# Redesigning an antibody Fv against a SunI-like PH domain

The target was a sublancin immunity protein SunI-like PH domain-containing protein from Bacillaceae: MFEVRVKHTGRTIKIRWQFFKVDIPAEDILDIYQDETYGGGPADAVRIGFPSATTDRIVMKTTKETYILFTTSPATILATLRK

The starting antibody Fv was: VH: QVQLQQSGPGLVKPSGTLSLTCAVSGASLSSLVYLSWVRQSPGRGLEWIGGIWTGGSAYYSPSLKSRVTMSVDQPKNQFSLHLTSVTAADTAVYYCARQFFRSVYWGQGTLVTVSS VL: DIQLTQSPSSLSVSVGDRVTITCRASQAINKYLAWYQQKPGKAPKLLLYAVSLLQSGVPSRFSGSGSGTDFTLTISSLQPEDFATYYCQHTRLIRFFGGGTKVEIK

A model of the two together, with the target as the first chain:
């Protein structure tokens, strides 16, 4: 129904999807990249969004968790983080 | 393609102010960007001077905190270092750096000599 | 403030040697630790971030480990281009470097 939303407020990256809410300090993020592999990602990653037959997703590695964001608009999320 | 170009005087008189500017091309200075200055005296190790989040807090090395300020000029895509009341002990190569997550880019380095 | 103590301060080694450099923090620093390589006249080069994650383009002979206060950089088989000075750095708030470890030819 709703896309995964990502924005940042100062140095806090905010992930929202339906009722799901995660706030991550920027300094806790180790890497961010787009992953195009189907069904993949680390088994212990926190998965946010609806998995789909399309393989567009963003991986965020942090000091605590790895997050996998299932989105149809990965380029938009990455552009938002660069602003 | 991201480049940091340093500018500023290479010679400063004792008790004066050391002022350096780092101009960034190929990337913006968003609030998720960490901007820093590091120095290295001849024959010695790296010394972190301080850093600033664009539009946010600045953090300074405790030993320099009373004499140092940093600032960001977002319209010009530049950031600056000011160190007051310099002595010969402040003679060093000064580097600026821009960090966006694991992406780290450095300026070319500027030798600043404190001499009368 | 978190102080970093590197040891040794220098090493005399031969090509092919296994090199181990340690960095000890004055208090626990989670994964907020990076390793840099510096050659004379050059800006530092990031090798590892978050203790053990290799930066793009860094050879796999470099590895990092550790937790809490004790951290290690390892070069599994030293190459001629690895003679340099190595620094650890705390990567949050006050971002002090360790004192450096000069790795030089025996």
């Amino acid at each position: 129904m709703f896309e995964v939303r990502v924005k940042h407020t100062g140095r806090t990256i905010k992930i929202r999807w339906q009722f799901f809410k995660v706030d991550i300090p920027a300094e806790d993020i180790l890497d961010i990249y787009q992953d195009e592999t189907y069904g993949g990602g680390p088994a212990d990653a926190v998965r946010i969004g609806f998995p789909s037959a399309t393989t567009d997703r963003i991986v965020m590695k942090t000091t605590k968790e790895t997050y996998i964001l299932f989105t149809t608009s990965p380029a938009t999320i990455l552009a938002t983080l660069r602003k | 393609q991201v480049q940091l170009q340093q500018s500023g005087p290479g010679l400063v008189k004792p008790s004066g102010t050391l002022s350096l500017t780092c101009a960034v091309s190929g990337a913006s200075l968003s609030s998720l960007v960490y901007l820093s200055w590091v120095r290295q005296s001849p024959g010695r190790g790296l010394e972190w001077i301080g850093g600033i989040w664009t539009g946010g807090s600045a953090y300074y090395s405790p030993s320099l905190k009373s004499r140092v300020t940093m600032s960001v000029d977002q319209p010009k895509n530049q950031f600056s270092l000011h160190l007051t009341s310099v002595t010969a002990a402040d003679t060093a190569v000064y580097y600026c750096a821009r960090q966006f997550f694991r992406s780290v880019y450095w300026g070319q380095g500027t030798l600043v000599t404190v001499s009368s | 403030d978190i102080q970093l103590t590197q040891s040794p301060s220098s090493l005399s080694v031969s090509v092919g040697d296994r090199v181990t450099i340690t960095c000890r923090a004055s208090q626990a620093i989670n994964k907020y630790l990076a390793w840099y390589q510096q050659k004379p006249g050059k800006a530092p080069k990031l090798l590892l971030y978050a203790v053990s994650l290799l930066q793009s383009g860094v050879p796999s002979r470099f590895s990092g480990s550790g937790s809490g206060t004790d951290f290690t950089l390892t070069i599994s088989s030293l190459q001629p281009e690895d003679f340099a000075t190595y620094y650890c750095q705390h990567t949050r708030l006050i971002r002090f470097f360790g004192g450096g470890t000069k790795v030089e030819i025996k």

On the target, the site combined a hydrophobic patch (Ile13, Ile29, Leu30, Ile32, Leu81), acidic residues (Glu27, Asp28, Asp31), a loop bearing Gly10 and Arg11, and the C-terminal Arg82 and Lys83. Antibody residues are marked heavy or light and numbered sequentially along each chain; all others belong to the target.

Every structure and outcome here was computed, with each effect judged by comparing predicted interfaces rather than by measurement. Each variant was compared with the parent sequence, the best design up to that point.

## Light Y32D and light Y49W

Light Tyr32 hydrogen-bonded to Asp28 and touched Thr63, while light Tyr49, in the framework, lay against Leu30. With Y32D and Y49W, predicted affinity was far lower, and no reliable pose emerged. An aspartate beside Asp28 may have been repelled, though the bulkier tryptophan could also have contributed.

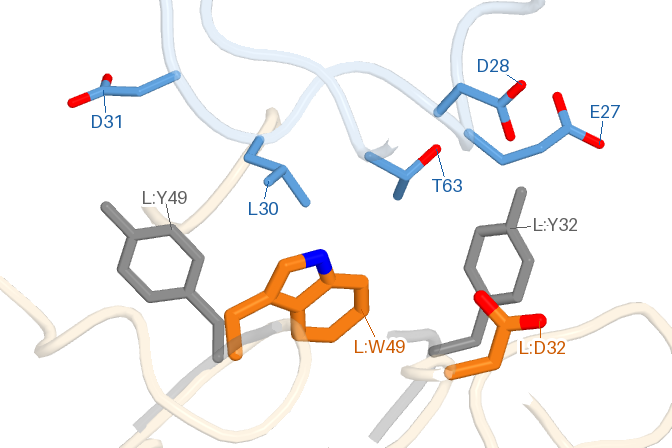
Light Y32D and Y49W are overlaid on the parent's pose near Asp28, Leu30 and Thr63, with old side chains gray, new ones orange and target residues blue. Only one of the repeated predictions is pictured each time, with dashes for its possible hydrogen bonds; the discussion ignores those that don't recur across predictions.

## Heavy S31D and light A50T

Heavy Ser31 hydrogen-bonded to His8 and the Gly10 backbone, and light Ala50 touched Leu30. The pair S31D and A50T scored below the parent sequence. The pose was uncertain, but a charge or an added branch may have fitted these close contacts poorly.

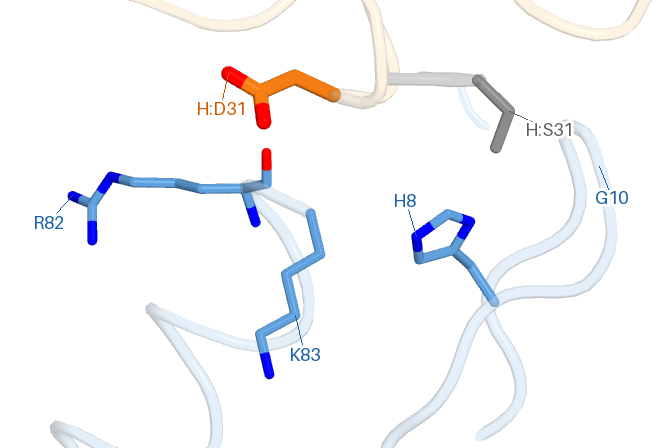
Heavy S31D is overlaid on the parent's pose beside His8 and Gly10.

## Heavy L32F and heavy R102S

Heavy Leu32 nestled among His8, Arg11, Ile13 and Leu81, and heavy Arg102 formed a salt bridge with Asp31. Together, L32F and R102S were predicted to weaken binding. No dependable pose resulted; crowding by the ring and loss of the charge pair were both plausible causes.

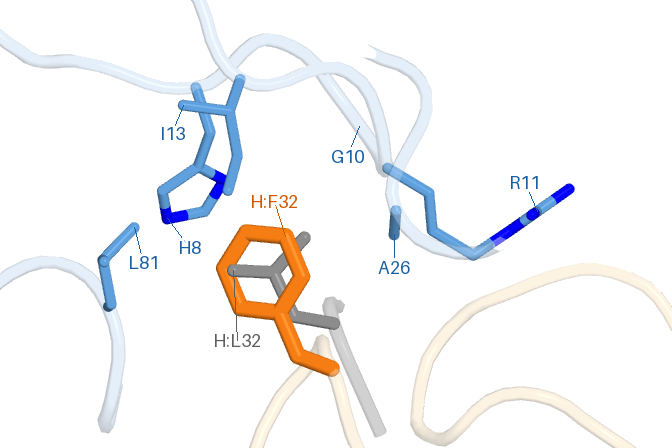
Heavy L32F appears among His8, Arg11, Ile13 and Leu81.

## Heavy Y59N and heavy F101L

Heavy Tyr59 only grazed Arg11, whereas heavy Phe101 rested on Ile13, Ile29 and Ile32. The modelled interface deteriorated sharply with Y59N and F101L. The new contacts could not be trusted, but leucine may have covered the isoleucines less fully than the ring had.

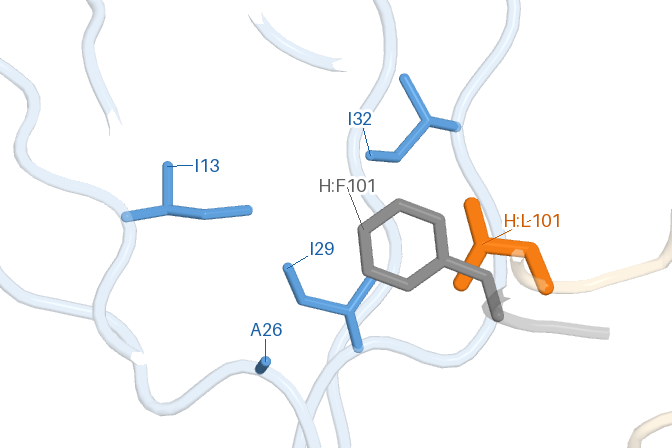
Heavy F101L is shown with Ile13, Ile29 and Ile32.

## Heavy L32A and light Y32S

Here L32A shortened the heavy-chain leucine beside Ile13 and Leu81, and Y32S shortened the light-chain tyrosine that reached Asp28 and Thr63. The combination was predicted to be strongly deleterious. It gave no convincing pose, perhaps because both small replacements left gaps.

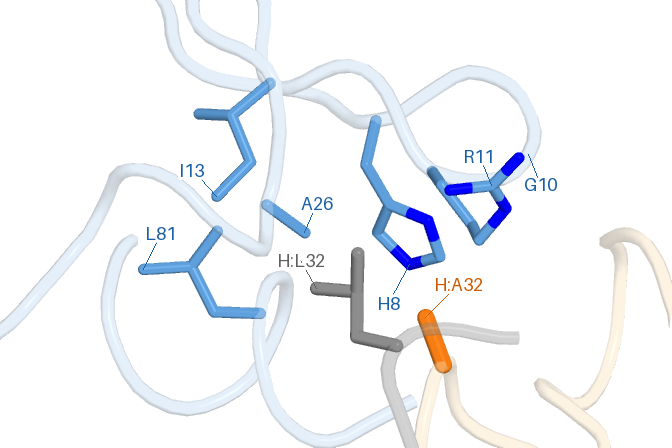
Heavy L32A is overlaid on the parent's pose near His8, Ile13 and Leu81.

## Heavy S28G and light K31H

Heavy Ser28 hydrogen-bonded to the Arg82 backbone, and light Lys31 just brushed Thr63. Predicted affinity was lower with S28G and K31H. The pose was unresolved, so the cause remained open, although glycine offered no hydroxyl and histidine carried less positive charge toward an acidic region.

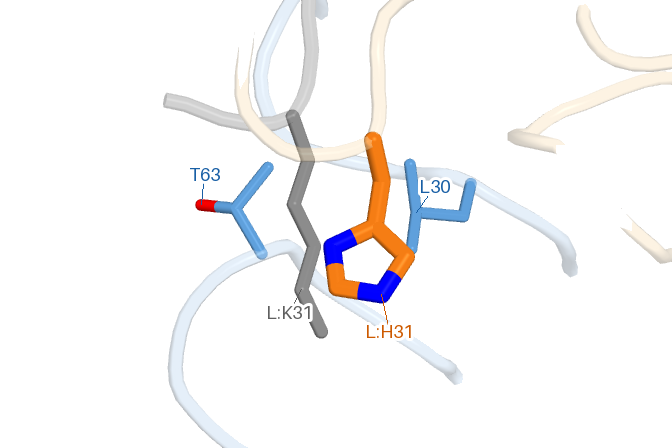
Light K31H is shown near Leu30 and Thr63.

## Heavy W53F and light R92G

Heavy Trp53 leaned on Arg11 and Glu27, while light Arg92 formed salt bridges with Glu27 and Asp28. The variant carrying W53F and R92G scored far below the parent sequence and had no reliable pose. Losing the arginine's charge was a likely factor, though that change was not isolated.

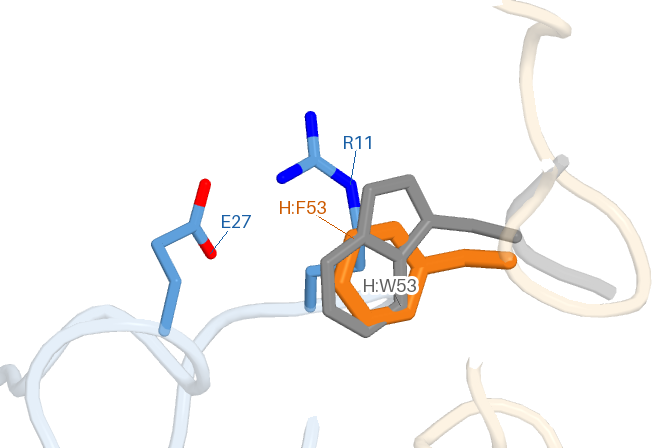
Heavy W53F is overlaid on the parent's pose beside Arg11 and Glu27.

## Heavy W53A

On its own, W53A removed the heavy-chain indole that lay against Arg11 and Glu27. This was predicted to strengthen binding, and the variant became the parent sequence.

Heavy Ala53 still touched Arg11, and heavy Val33 and Thr54 gained backbone hydrogen bonds to it. Light Leu93 reached Glu27, although light Arg92 lost its bridge to Asp28. The smaller side chain probably let Arg11 settle against the antibody's main chain.

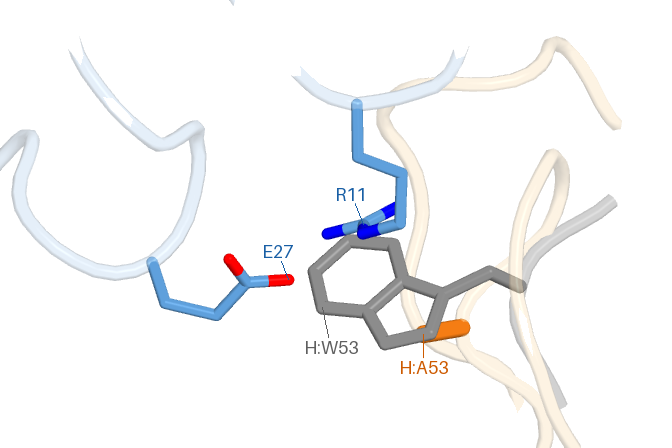
Heavy W53A is shown with Arg11 and Glu27.

## Heavy A53L and heavy T54A

Heavy Ala53 touched Arg11, and heavy Thr54 bonded to it through the backbone. With A53L and T54A, predicted affinity fell steeply.

The leucine still met Arg11 and heavy Tyr59 gained a hydrogen bond to it, but the backbone bonds from heavy positions 31, 33 and 54 disappeared. Renewed bulk may have displaced the arginine, though T54A could have shared the responsibility.

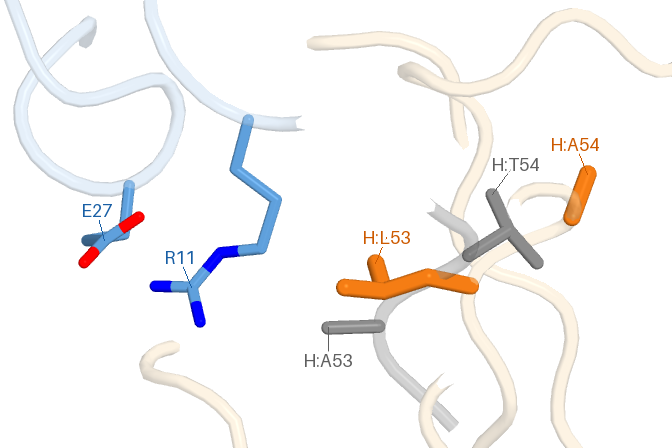
Heavy A53L and T54A appear beside Arg11 and Glu27.

## Heavy F100W and light S52D

Heavy Phe100 lay against Leu81 and Arg82, while light Ser52 had no lasting target contact. F100W with S52D was predicted to be beneficial, and both changes were carried forward.

Heavy Trp100 kept that packing and added a hydrogen bond to the Leu81 backbone, which an indole can donate and a phenyl ring cannot. Light Lys31 gained contact with Leu30, while heavy Ser31 lost bonds to Gly10 and Arg11. Light Asp52 stayed clear of the target, making tryptophan the likelier, though unproven, contributor.

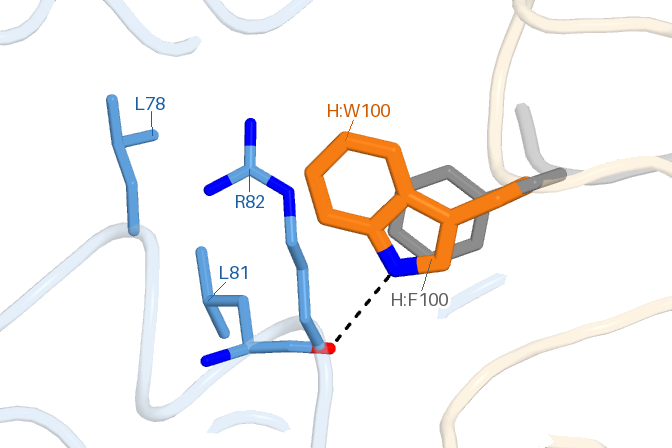
Heavy F100W is shown with Leu78, Leu81 and Arg82.

## Heavy F101W

Heavy Phe101 now sat on Ile29 and Ile32. Enlarging it through F101W was predicted to weaken binding greatly. No trustworthy pose remained, suggesting that this hydrophobic spot could not accommodate the larger ring system.

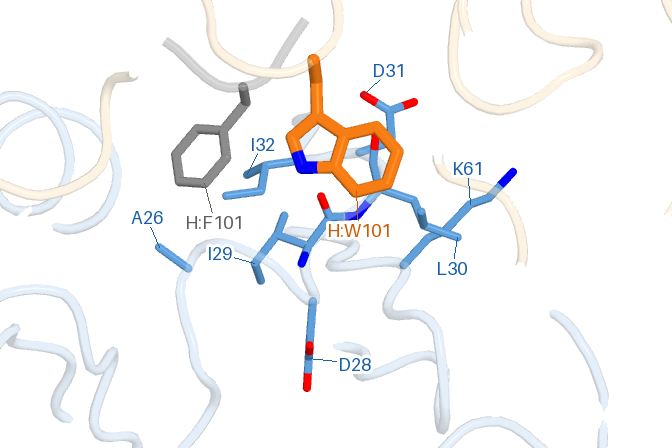
Heavy F101W is overlaid on the parent's pose near Ile29, Asp31 and Ile32.

## Heavy G56Y and heavy F101L

Heavy Gly56 scarcely reached Arg11, and heavy Phe101 covered Ile29 and Ile32. Combining G56Y with F101L put the variant far below the parent sequence.

The tyrosine met Arg11, and the leucine touched Ile29, Asp31 and Ile32. Heavy Ser31 regained its bonds to Gly10 and Arg11, but heavy Leu32 lost Arg11 and Ile13, and heavy Thr54 lost its backbone bond. Either change might have shifted the fit.

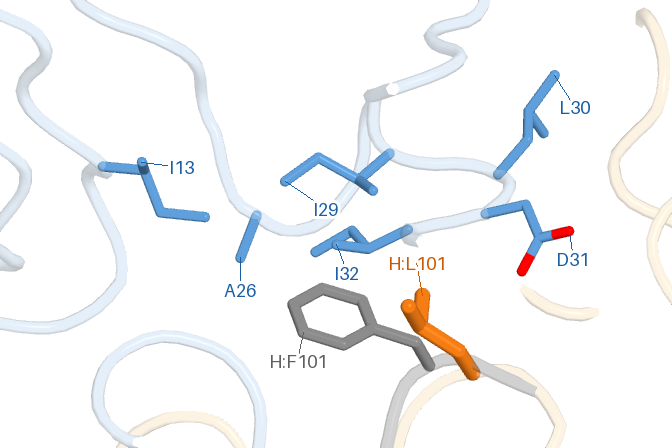
Heavy F101L appears with Ile13, Ile29, Asp31 and Ile32.

## Heavy G55P and heavy R102P

Heavy Gly55 skimmed Gly10 and Arg11, and heavy Arg102 paired with Asp31. The modelled interface deteriorated badly with G55P and R102P, leaving no credible pose. Proline could have distorted either loop, and at heavy position 102 it also removed the charge facing Asp31.

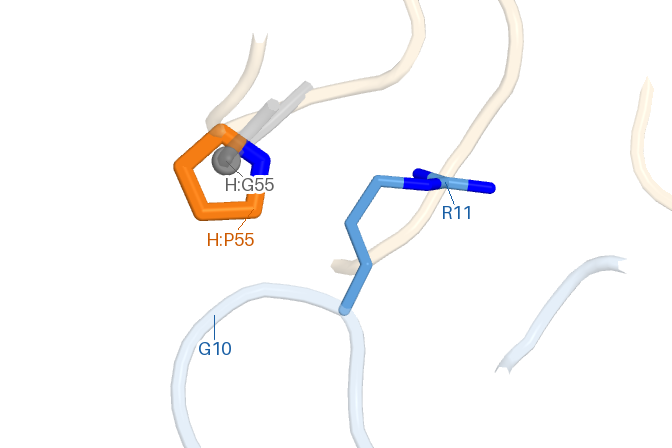
Heavy G55P is overlaid on the parent's pose beside Gly10 and Arg11.

## Heavy S31P and light Y32K

Heavy Ser31 by now only brushed Leu81 and Lys83. Light Tyr32 hydrogen-bonded to Asp28 and the Glu27 backbone and touched Thr63. Predicted affinity was higher with S31P and Y32K, so this variant became the parent sequence.

Heavy Pro31 rested on His8 and Gly10 and made a backbone hydrogen bond to Arg11, although heavy Thr54 lost its own. Light Lys32 bonded to the backbones of Glu27 and Ile29 and still touched Thr63. Proline may have steadied its loop, and lysine probably suited the acidic surroundings, but their contributions were not separated.

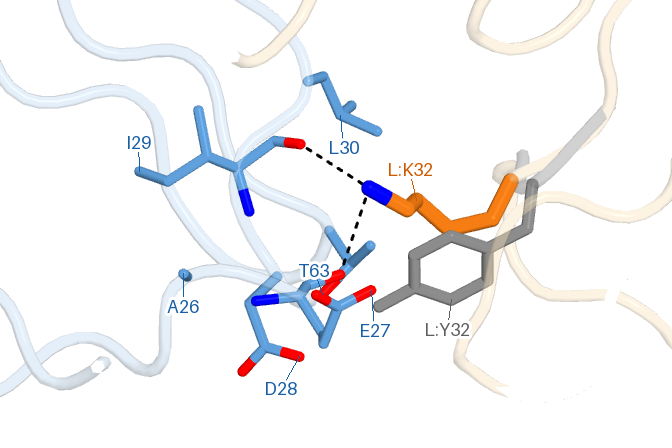
Light Y32K is shown with Glu27, Asp28, Ile29 and Thr63.

## Heavy A53Q

Heavy Ala53 remained against Arg11, and A53Q gave it a longer, polar side chain. The change was predicted to be strongly deleterious.

Glutamine made no stable target contact, and heavy Pro31 and Val33 lost their backbone bonds to Arg11. As with the leucine variant, extra size seemed to keep the arginine from the main chain.

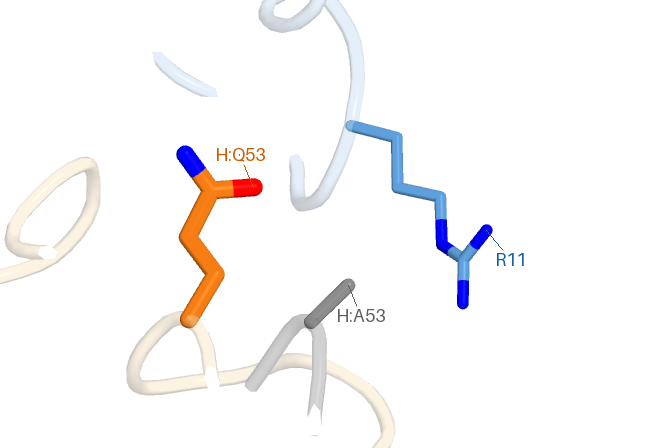
Heavy A53Q is shown beside Arg11.

## The resulting design

The best design carried heavy S31P, W53A and F100W with light Y32K and S52D. It scored far above the start, with a confidently predicted interface.

Its sequence was: VH: QVQLQQSGPGLVKPSGTLSLTCAVSGASLSPLVYLSWVRQSPGRGLEWIGGIATGGSAYYSPSLKSRVTMSVDQPKNQFSLHLTSVTAADTAVYYCARQWFRSVYWGQGTLVTVSS VL: DIQLTQSPSSLSVSVGDRVTITCRASQAINKKLAWYQQKPGKAPKLLLYAVDLLQSGVPSRFSGSGSGTDFTLTISSLQPEDFATYYCQHTRLIRFFGGGTKVEIK

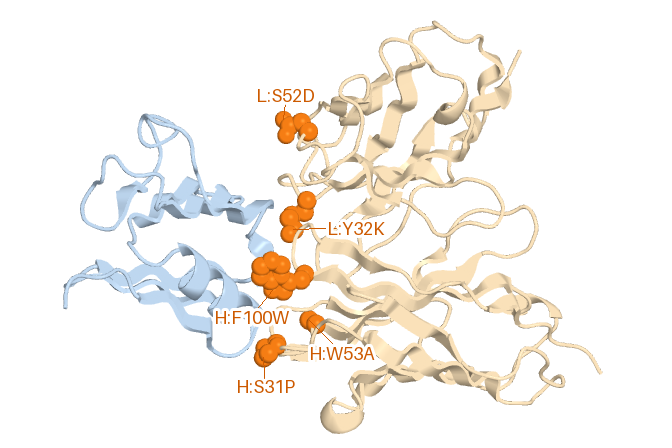
The final complex is shown with the target pale blue, the antibody pale orange and the changed side chains as orange spheres.

## What the predictions favored

The predictions favored room around Arg11. Alanine at heavy position 53 accompanied backbone hydrogen bonds to that arginine, and every larger residue tried there belonged to a poorer variant.

The hydrophobic contacts called for matched sizes: heavy Leu32 against Ile13 and Leu81, heavy Phe101 on Ile29 and Ile32, and heavy Trp100 offering both packing and a hydrogen bond at Leu81. Heavy Pro31 fitted against His8 and Gly10, and light Ala50 against Leu30.

Along the acidic stretch, the models preferred positive side chains, with light Lys32, Arg92 and Arg95 around Glu27 and Asp28, and heavy Arg102 at Asp31. Much of that evidence came from paired changes, as did the cautions against removing heavy Arg102 or light Arg92 and against aspartate or serine at light position 32. The clearest things to avoid, each tested alone, were tryptophan at heavy position 101 and a bulky side chain at heavy position 53.